# Side-chain substitutions in a minibinder against a Thioalkalivibrio polyketide cyclase/dehydrase

Target, a Thioalkalivibrio polyketide cyclase/dehydrase sequence: MSVIHHEMEIDAAPEAVFDLMARVEAFAAYSEAIESITRVGPERYRWRVRVAGVPLVFDVEELVAVPPRLLGWRALAGLSCEGCYRLTPSARGTHLELAVRCGDENPLTDGLLGLAAHPLLDALGAEVVRNAWPRLHGA

Starting binder, 69 residues: DNLFARLVILVLNGASEKELKDILIEILRAINKGSPDVSDISKKQQRSIIKLAAKYFPDDEIVRELVSQ

Backbone model:
């Protein structure tokens, strides 16, 4: 099992970044890949996404929240994934770290995810920050 | 179109070994012809994809052809 570790700098306060990420249903507005996010339980949301013509439907459940520093979650599609966002103050605003663990210890699956995840995460992160800019800065 | 996004989604959907092989073949073809569909992938990552495909599908005639370039 491999862990996908990704990081980025966001020019906004950790409280604003955390609020953006914790408002799960509103998150759909920040990426064209997200068709919908629907609340299906107290801490559980159903995501419907479409990327490069491939649909994916999965439920995300919040496991732990320590505002404004930490948000832990799990997701189930064909594979199960667990992940955690960690936010720390930085000179430019917020240093975000994402760790995600997916799969069933299949070396092919782990190898493919490790190769493909970083470009996809870079692109998604940039899109979300760009589209959420007013919210991140008090609009 | 982003072939790596398709690969990731297929893996997360629990795609079969055949489906994974089919998308790898599409990626290998794109690498070999220099398609913009793989332009965001470094040369190092492209070599790793080739090695993975050769390791896990060594008996597939199409994969063998594509990895030999």
């Amino acid at each position: 099992m491999s862990v996908i570790h990704h990081e980025m700098e966001i020019d906004a306060a950790p409280e604003a970044v955390f609020d953006l990420m914790a408002r799960v249903e509103a998150f759909a507005a920040y990426s064209e890949a997200i068709e919908s996010i629907t609340r299906v339980g107290p801490e559980r949301y159903r995501w419907r996404v479409r990327v490069a013509g491939v649909p994916l439907v999965f439920d995300v459940e919040e496991l732990v929240a320590v505002p404004p520093r930490l948000l832990g979650w799990r997701a189930l599609a064909g594979l199960s994934c667990e992940g955690c966002y960690r936010l720390t103050p930085s000179a430019r605003g917020t240093h975000l770290e994402l760790a995600v663990r997916c799969g069933d210890e299949n070396p092919l699956t782990d190898g493919l995810l490790g190769l493909a995840a970083h470009p996809l995460l870079d692109a998604l992160g940039a899109e979300v920050v760009r589209n959420a800019w007013p919210r991140l800065h008090g609009a | 179109d982003n072939l790596f996004a398709r690969l990731v989604i297929l893996v997360l959907n629990g795609a079969s070994e055949k489906e994974l092989k089919d998308i790898l073949i599409e990626i290998l073809r794109a690498i070999n012809k220099g398609s913009p569909d793989v332009s965001d992938i470094s040369k190092k990552q492209q070599r790793s994809i080739i090695k993975l495909a050769a390791k896990y599908f060594p008996d597939d005639e199409i994969v063998r052809e594509l990895v030999s370039q």

The target site is largely hydrophobic. It comprises a helical stretch from Pro107 to Leu120, strand residues including Val51, Val54, Pro55 and Leu56, and a loop carrying Gly78 and Leu79. The binder's first helix spans these elements, while its second and third helices meet the helical stretch.

All structures and outcomes here are computed predictions, and no binding has been measured. Each candidate carries one binder substitution and is compared with its parent, the best design up to that point.

## Candidate 1: Gly14→Pro

Predicted binding after Gly14→Pro is worse than that of the parent. Gly14 lies in the loop after the binder's first helix and only grazes target Gly78 and Leu79. The variant cannot be placed reliably on the target, so its contacts are unknown. The turn may depend on glycine's small size and backbone freedom. The parent is retained.

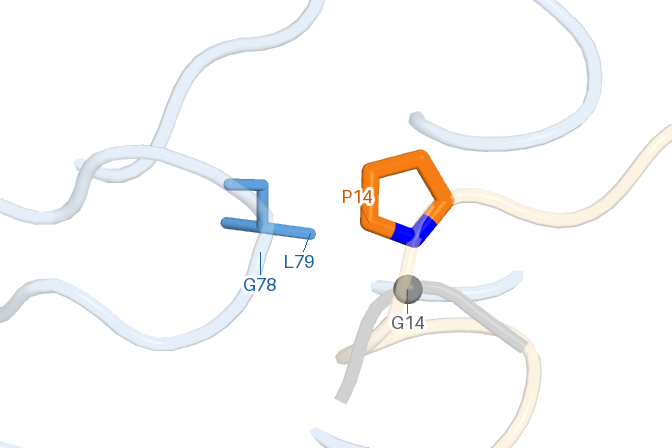
Gly14→Pro near target Gly78 and Leu79, with the old side chain in gray, the new one in orange and target residues in blue. Dashes in these pictures mark polar contacts in a single prediction; some don't hold up in repeat predictions, and the text doesn't count them.

## Candidate 2: Ile49→Phe

With Ile49→Phe, predicted binding to the target improves greatly. Both side chains rest against target Leu115 from the binder's third helix, but the broad aromatic ring plausibly covers that leucine better. Elsewhere, binder Leu7, Val8 and Ile41 gain contacts with target Ala116, Leu113 and Pro119, respectively, while some others lapse, including a backbone hydrogen bond to target Gly78. This candidate becomes the parent.

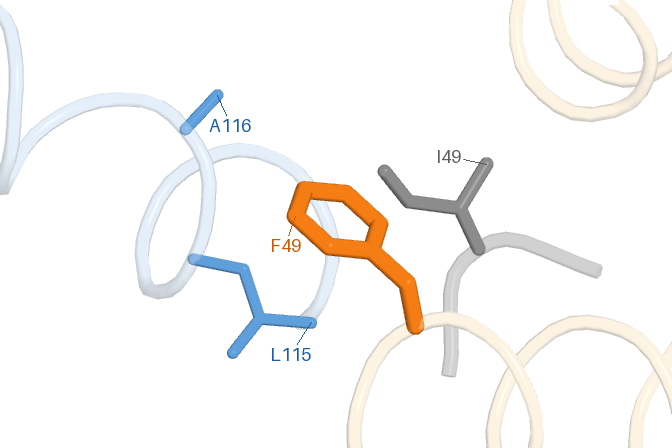
Ile49→Phe with target Leu115 and Ala116.

## Candidate 3: Ile9→Glu

Ile9→Glu is predicted to be detrimental to binding relative to the parent. Ile9, in the binder's first helix, lies across target Val51, Val54 and Leu56. Glutamate keeps the latter two and loses Val51. The likely cost is a charged group held against nonpolar strand residues, which cannot replace the water it gives up. Ile9 stays.

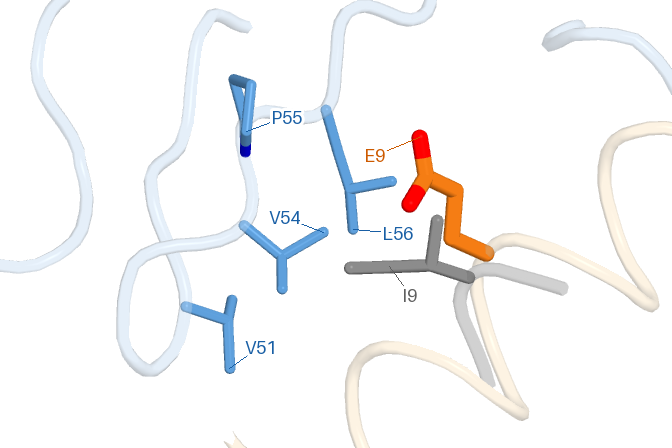
Ile9→Glu with target Val51, Val54, Pro55 and Leu56.

## Candidate 4: Tyr56→Met

In the model, Tyr56→Met sharply reduces binding. Tyr56, in the binder's third helix, touches target Pro107 and Leu108. Methionine trades Pro107 for Thr109, and despite some new contacts elsewhere, binder Leu7 and Leu20 lose target Leu112 and binder Phe57 loses Leu108. A flat ring against the proline may seat this end of the interface in a way a flexible chain cannot. The substitution is dropped.

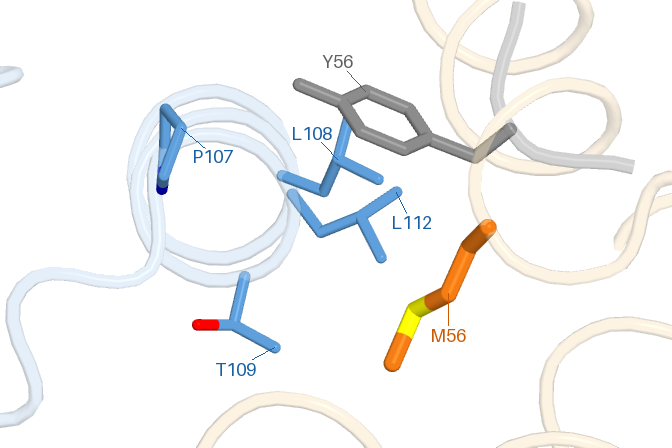
Tyr56→Met with target Pro107, Leu108, Thr109 and Leu112.

## Candidate 5: Ile9→Thr

Under Ile9→Thr, interaction with the target is expected to be essentially unaffected. The shorter threonine reaches only target Val54, giving up Val51 and Leu56, while binder Ala5 gains target Ala52 and binder Phe49 gains Ala116. Full coverage of the strands thus seems dispensable, which points to charge as the problem with glutamate. The parent is unchanged.

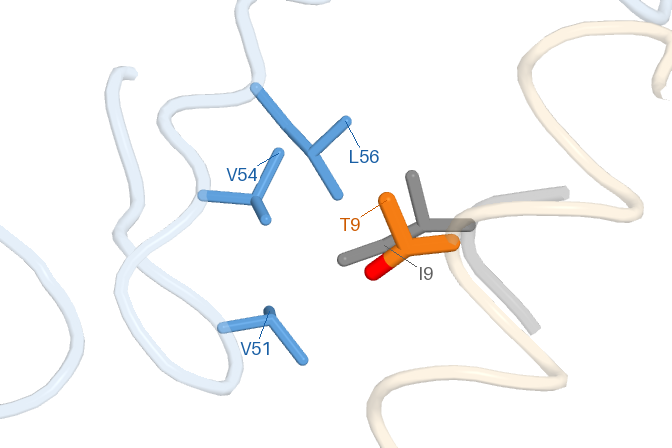
Ile9→Thr with target Val51, Val54 and Leu56.

## Candidate 6: Phe4→Gln

Phe4→Gln is predicted to bind more tightly than the parent. Near the start of the binder's first helix, Phe4 contacts target Ala116, Pro119 and Leu120, whereas glutamine keeps only Ala116. Binder Arg6, Val11 and Leu12 gain target Val54, Leu112 and Leu56, respectively, and the contacts that Leu7, Val8 and Ile41 acquired with Phe49 disappear. Removing the bulky ring may let the helix settle differently, although the contacts alone do not explain the gain. Gln4 is carried forward alongside Phe49.

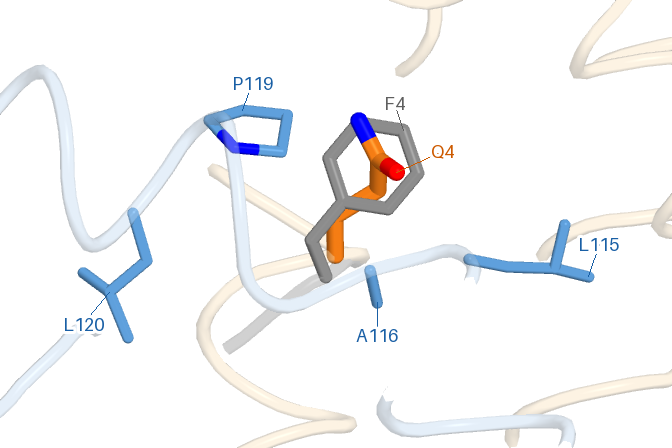
Phe4→Gln with target Leu115, Ala116, Pro119 and Leu120.

## Candidate 7: Ile9→Val

Modelled binding after Ile9→Val is on par with that of the parent. Valine is one methylene shorter but still reaches target Val51, Val54 and Leu56. The strand surface apparently accepts either branched hydrocarbon, and the parent keeps Ile9.

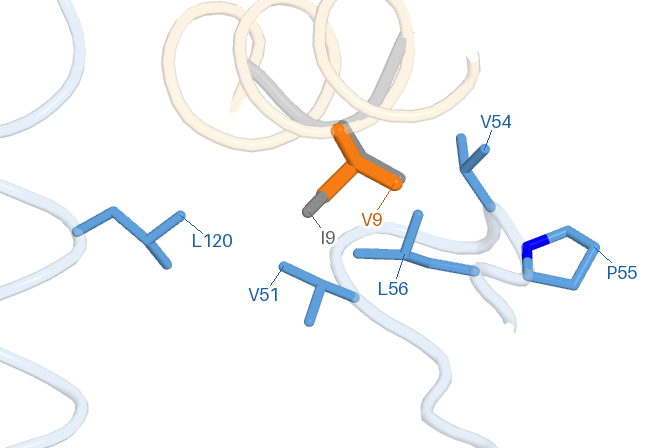
Ile9→Val with target Val51, Val54, Pro55, Leu56 and Leu120.

## Candidate 8: Ser48→Lys

With Ser48→Lys, predicted binding is about the same. Serine and lysine both touch target Leu115 from the binder's third helix, and no other contact changes. Lysine can probably lay its hydrocarbon stem against the leucine and leave its charge in solvent. Ser48 is kept.

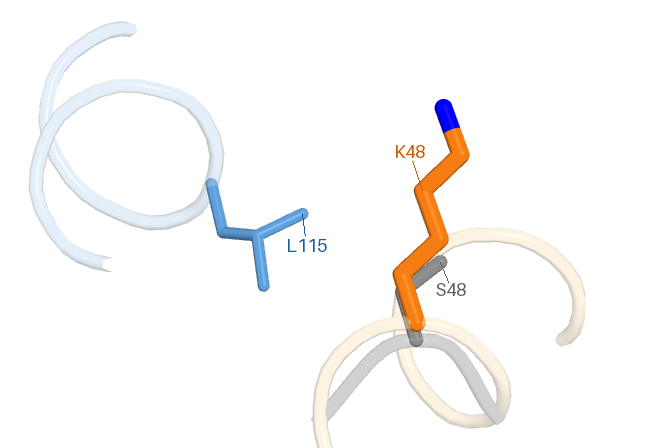
Ser48→Lys with target Leu115.

## Candidate 9: Leu20→Phe

Leu20→Phe is expected to be highly detrimental to binding. Leu20 projects from the binder's second helix toward target Leu108 and Leu112. The model finds no dependable bound arrangement for the variant. The ring may be too bulky for the space between the binder's helices and these leucines. The parent stands.

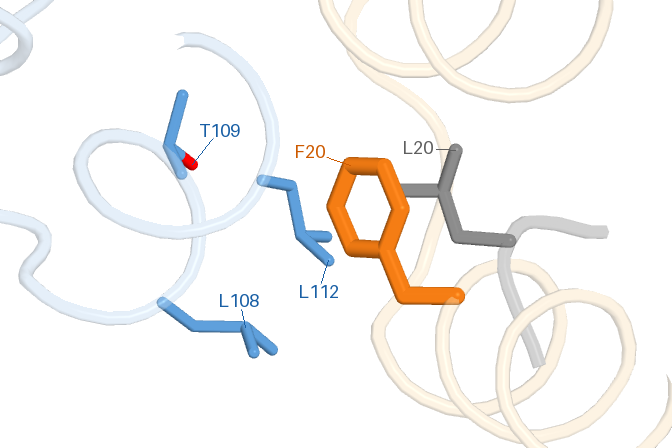
Leu20→Phe with target Leu108, Thr109 and Leu112.

## Candidate 10: Val11→Phe

The computed effect of Val11→Phe is a large reduction in binding. Val11, in the binder's first helix, nestles among target Thr109, Leu112 and Leu113. With phenylalanine, the position of the binder becomes uncertain. A hollow that suits valine probably has no room for an aromatic ring, and Val11 is retained.

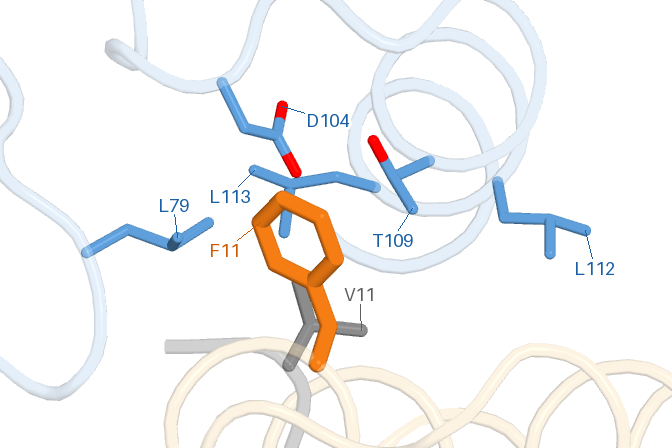
Val11→Phe with target Leu79, Asp104, Thr109, Leu112 and Leu113.

## Candidate 11: Phe49→Asp

Under Phe49→Asp, interaction with the target is predicted to be strongly disfavoured. The ring that covers target Leu115 gives way to a short, charged side chain, and no trustworthy complex emerges. Together with the gain over isoleucine, this suggests that the position needs a broad nonpolar surface. Phe49 remains.

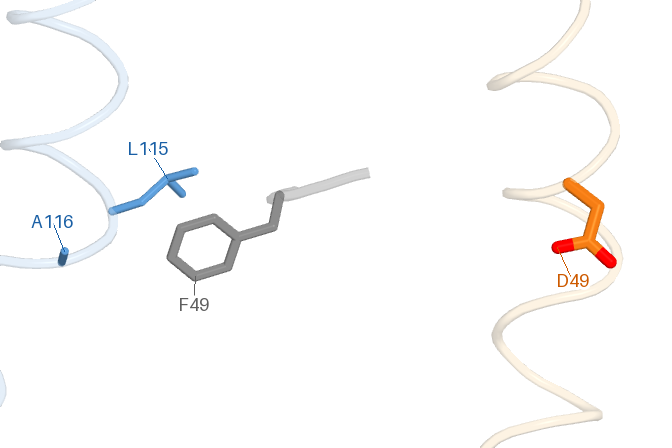
Phe49→Asp, with the variant superimposed on the parent's pose, beside target Leu115 and Ala116.

## Candidate 12: Leu52→Phe

Leu52→Phe is modelled as a tighter binder than the parent. From the binder's third helix, Leu52 contacts target Gly111, Leu112 and Leu115. Phenylalanine keeps these and extends to Leu108. Binder Glu17 also gains Leu108, while Ser48 loses Leu115. Because Gly111 has no side chain, it plausibly leaves a shallow recess among the leucines that a ring fills well. Phe52 joins Gln4 and Phe49 in the new parent.

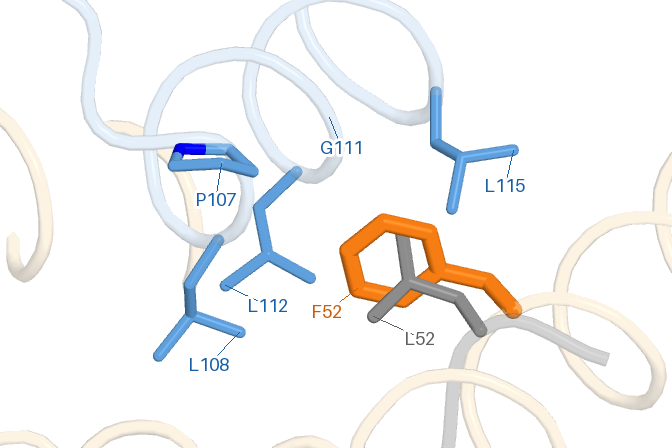
Leu52→Phe with target Pro107, Leu108, Gly111, Leu112 and Leu115.

## Candidate 13: Ile9→Met

Predicted binding after Ile9→Met is comparable to that of the parent. Methionine preserves the contacts with target Val51, Val54 and Leu56, and binder Asn13 picks up Leu56. Like threonine and valine, it suggests that this position accepts uncharged side chains of varied shape. Ile9 is left in place.

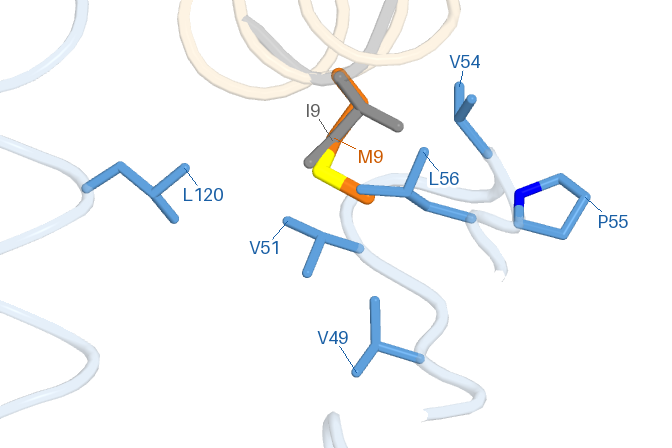
Ile9→Met with target Val49, Val51, Val54, Pro55, Leu56 and Leu120.

## Candidate 14: Leu20→Phe

With Leu20→Phe, now on the parent carrying Phe52, predicted binding is greatly reduced. Here Leu20 touches only target Leu112, and the ring reaches Leu108 and Thr109 as well. The added contacts do not account for the loss, but crowding would fit the result in both backgrounds. Leu20 stays.

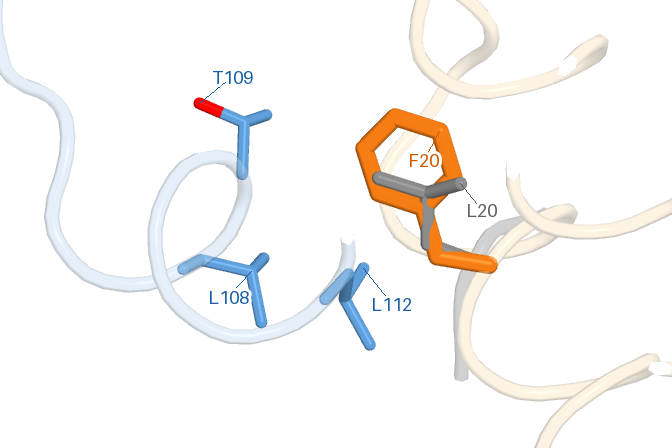
Leu20→Phe in the Phe52 background, with target Leu108, Thr109 and Leu112.

## Candidate 15: Gly14→His

Gly14→His is predicted to be very detrimental relative to the parent. Where glycine only skims target Gly78 and Leu79, histidine forms a hydrogen bond to the Gly78 backbone. Contacts shift along the binder's first helix: Gln4 gains target Pro119 and Leu120, Val8 trades Ala117 for Leu113, Arg6 loses Val54, and Val11 loses Thr109. As with proline, replacing glycine may strain the turn or displace the helix, outweighing the new bond. Gly14 is retained.

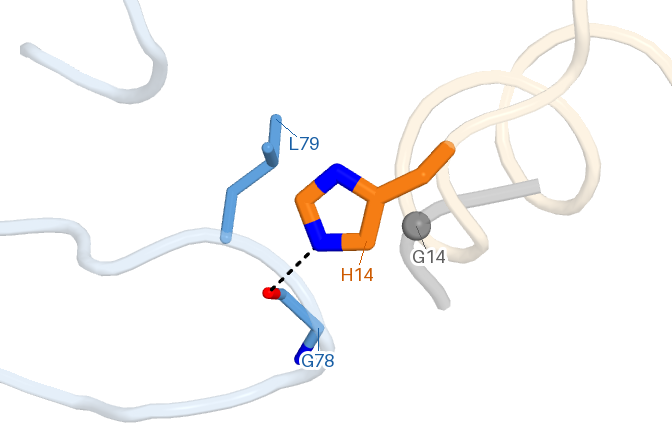
Gly14→His with target Gly78 and Leu79.

## Candidate 16: Tyr56→His

In the model, Tyr56→His leaves binding much as it was. Tyrosine touches target Pro107 in this parent, and histidine keeps that contact and adds Leu108. The contrast with methionine supports the inference that a flat ring against the proline matters more than hydrophobicity alone. The parent keeps Tyr56.

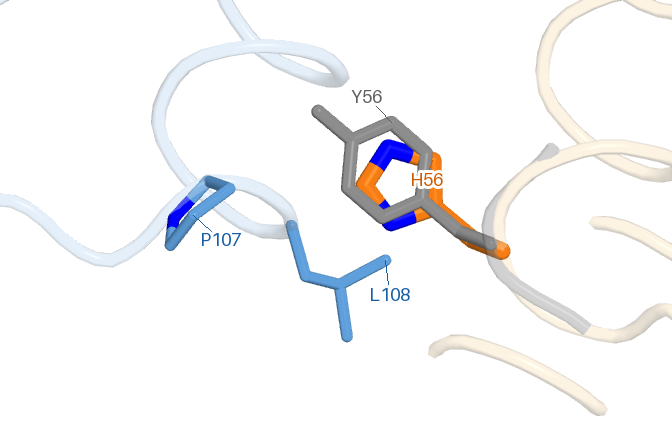
Tyr56→His with target Pro107 and Leu108.

## Candidate 17: Phe52→His

Under Phe52→His, interaction with the target is expected to be disfavoured. Histidine retains only target Gly111, losing Leu108, Leu112 and Leu115. Binder Leu24 gains Leu112 and Ser48 regains Leu115, while Glu17 loses Leu108. The smaller, polar ring probably suits this leucine-lined recess poorly, so Phe52 is kept.

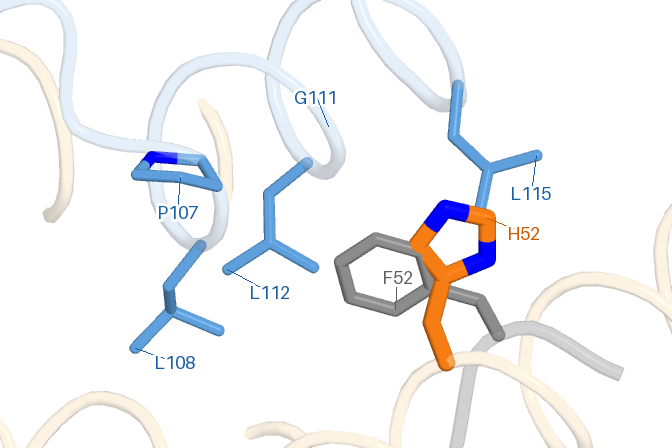
Phe52→His with target Pro107, Leu108, Gly111, Leu112 and Leu115.

## Overall design

The best design is candidate 12, which combines Phe4→Gln, Ile49→Phe and Leu52→Phe. It is predicted to bind far better than the starting binder, and its interface is modelled with confidence.

Final binder: DNLQARLVILVLNGASEKELKDILIEILRAINKGSPDVSDISKKQQRSFIKFAAKYFPDDEIVRELVSQ

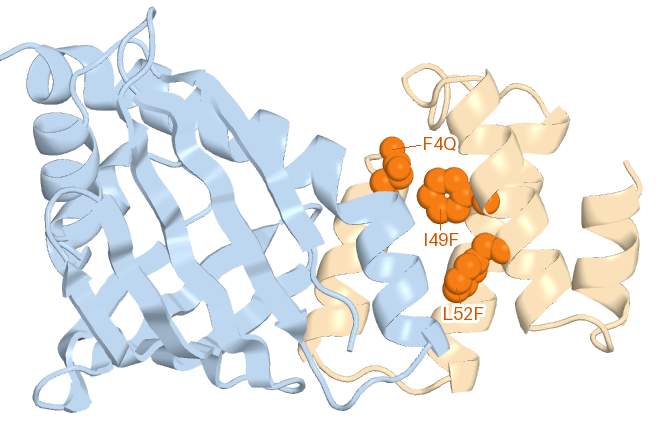
The whole final complex, with the target in pale blue, the binder in pale orange and the side chains that differ from the start as orange spheres.

## What the predictions favour at this site

The predictions favour nonpolar cover of the target's helical stretch, with size matched to each position. Phenylalanine suits binder position 49, over target Leu115, and position 52, over Gly111 and its flanking leucines. Position 56 appears to need a ring against target Pro107, either tyrosine or histidine. The smaller aliphatic side chains of binder Val11 and Leu20 suit the surface around target Leu112, and glutamine is preferred to phenylalanine at position 4.

In the final model, binder Leu7 and Val8 also lie against the helical stretch, Leu12 makes backbone hydrogen bonds with target Gly78 and Leu79, and Asn13 and Gln45 bond to the backbones of target Pro55 and Leu115, respectively. None of these binder positions is tested by substitution. Position 9, facing the target's strands, accepts isoleucine, valine, threonine or methionine, and position 48 accepts serine or lysine.

The predictions argue against acidic residues at binder positions 9 and 49, phenylalanine at 11 and 20, histidine in place of Phe52, methionine at 56, and proline or histidine in place of Gly14. An added contact or hydrogen bond does not by itself improve predicted binding, which seems to depend more on whether the side chain fits the space and polarity of its surroundings.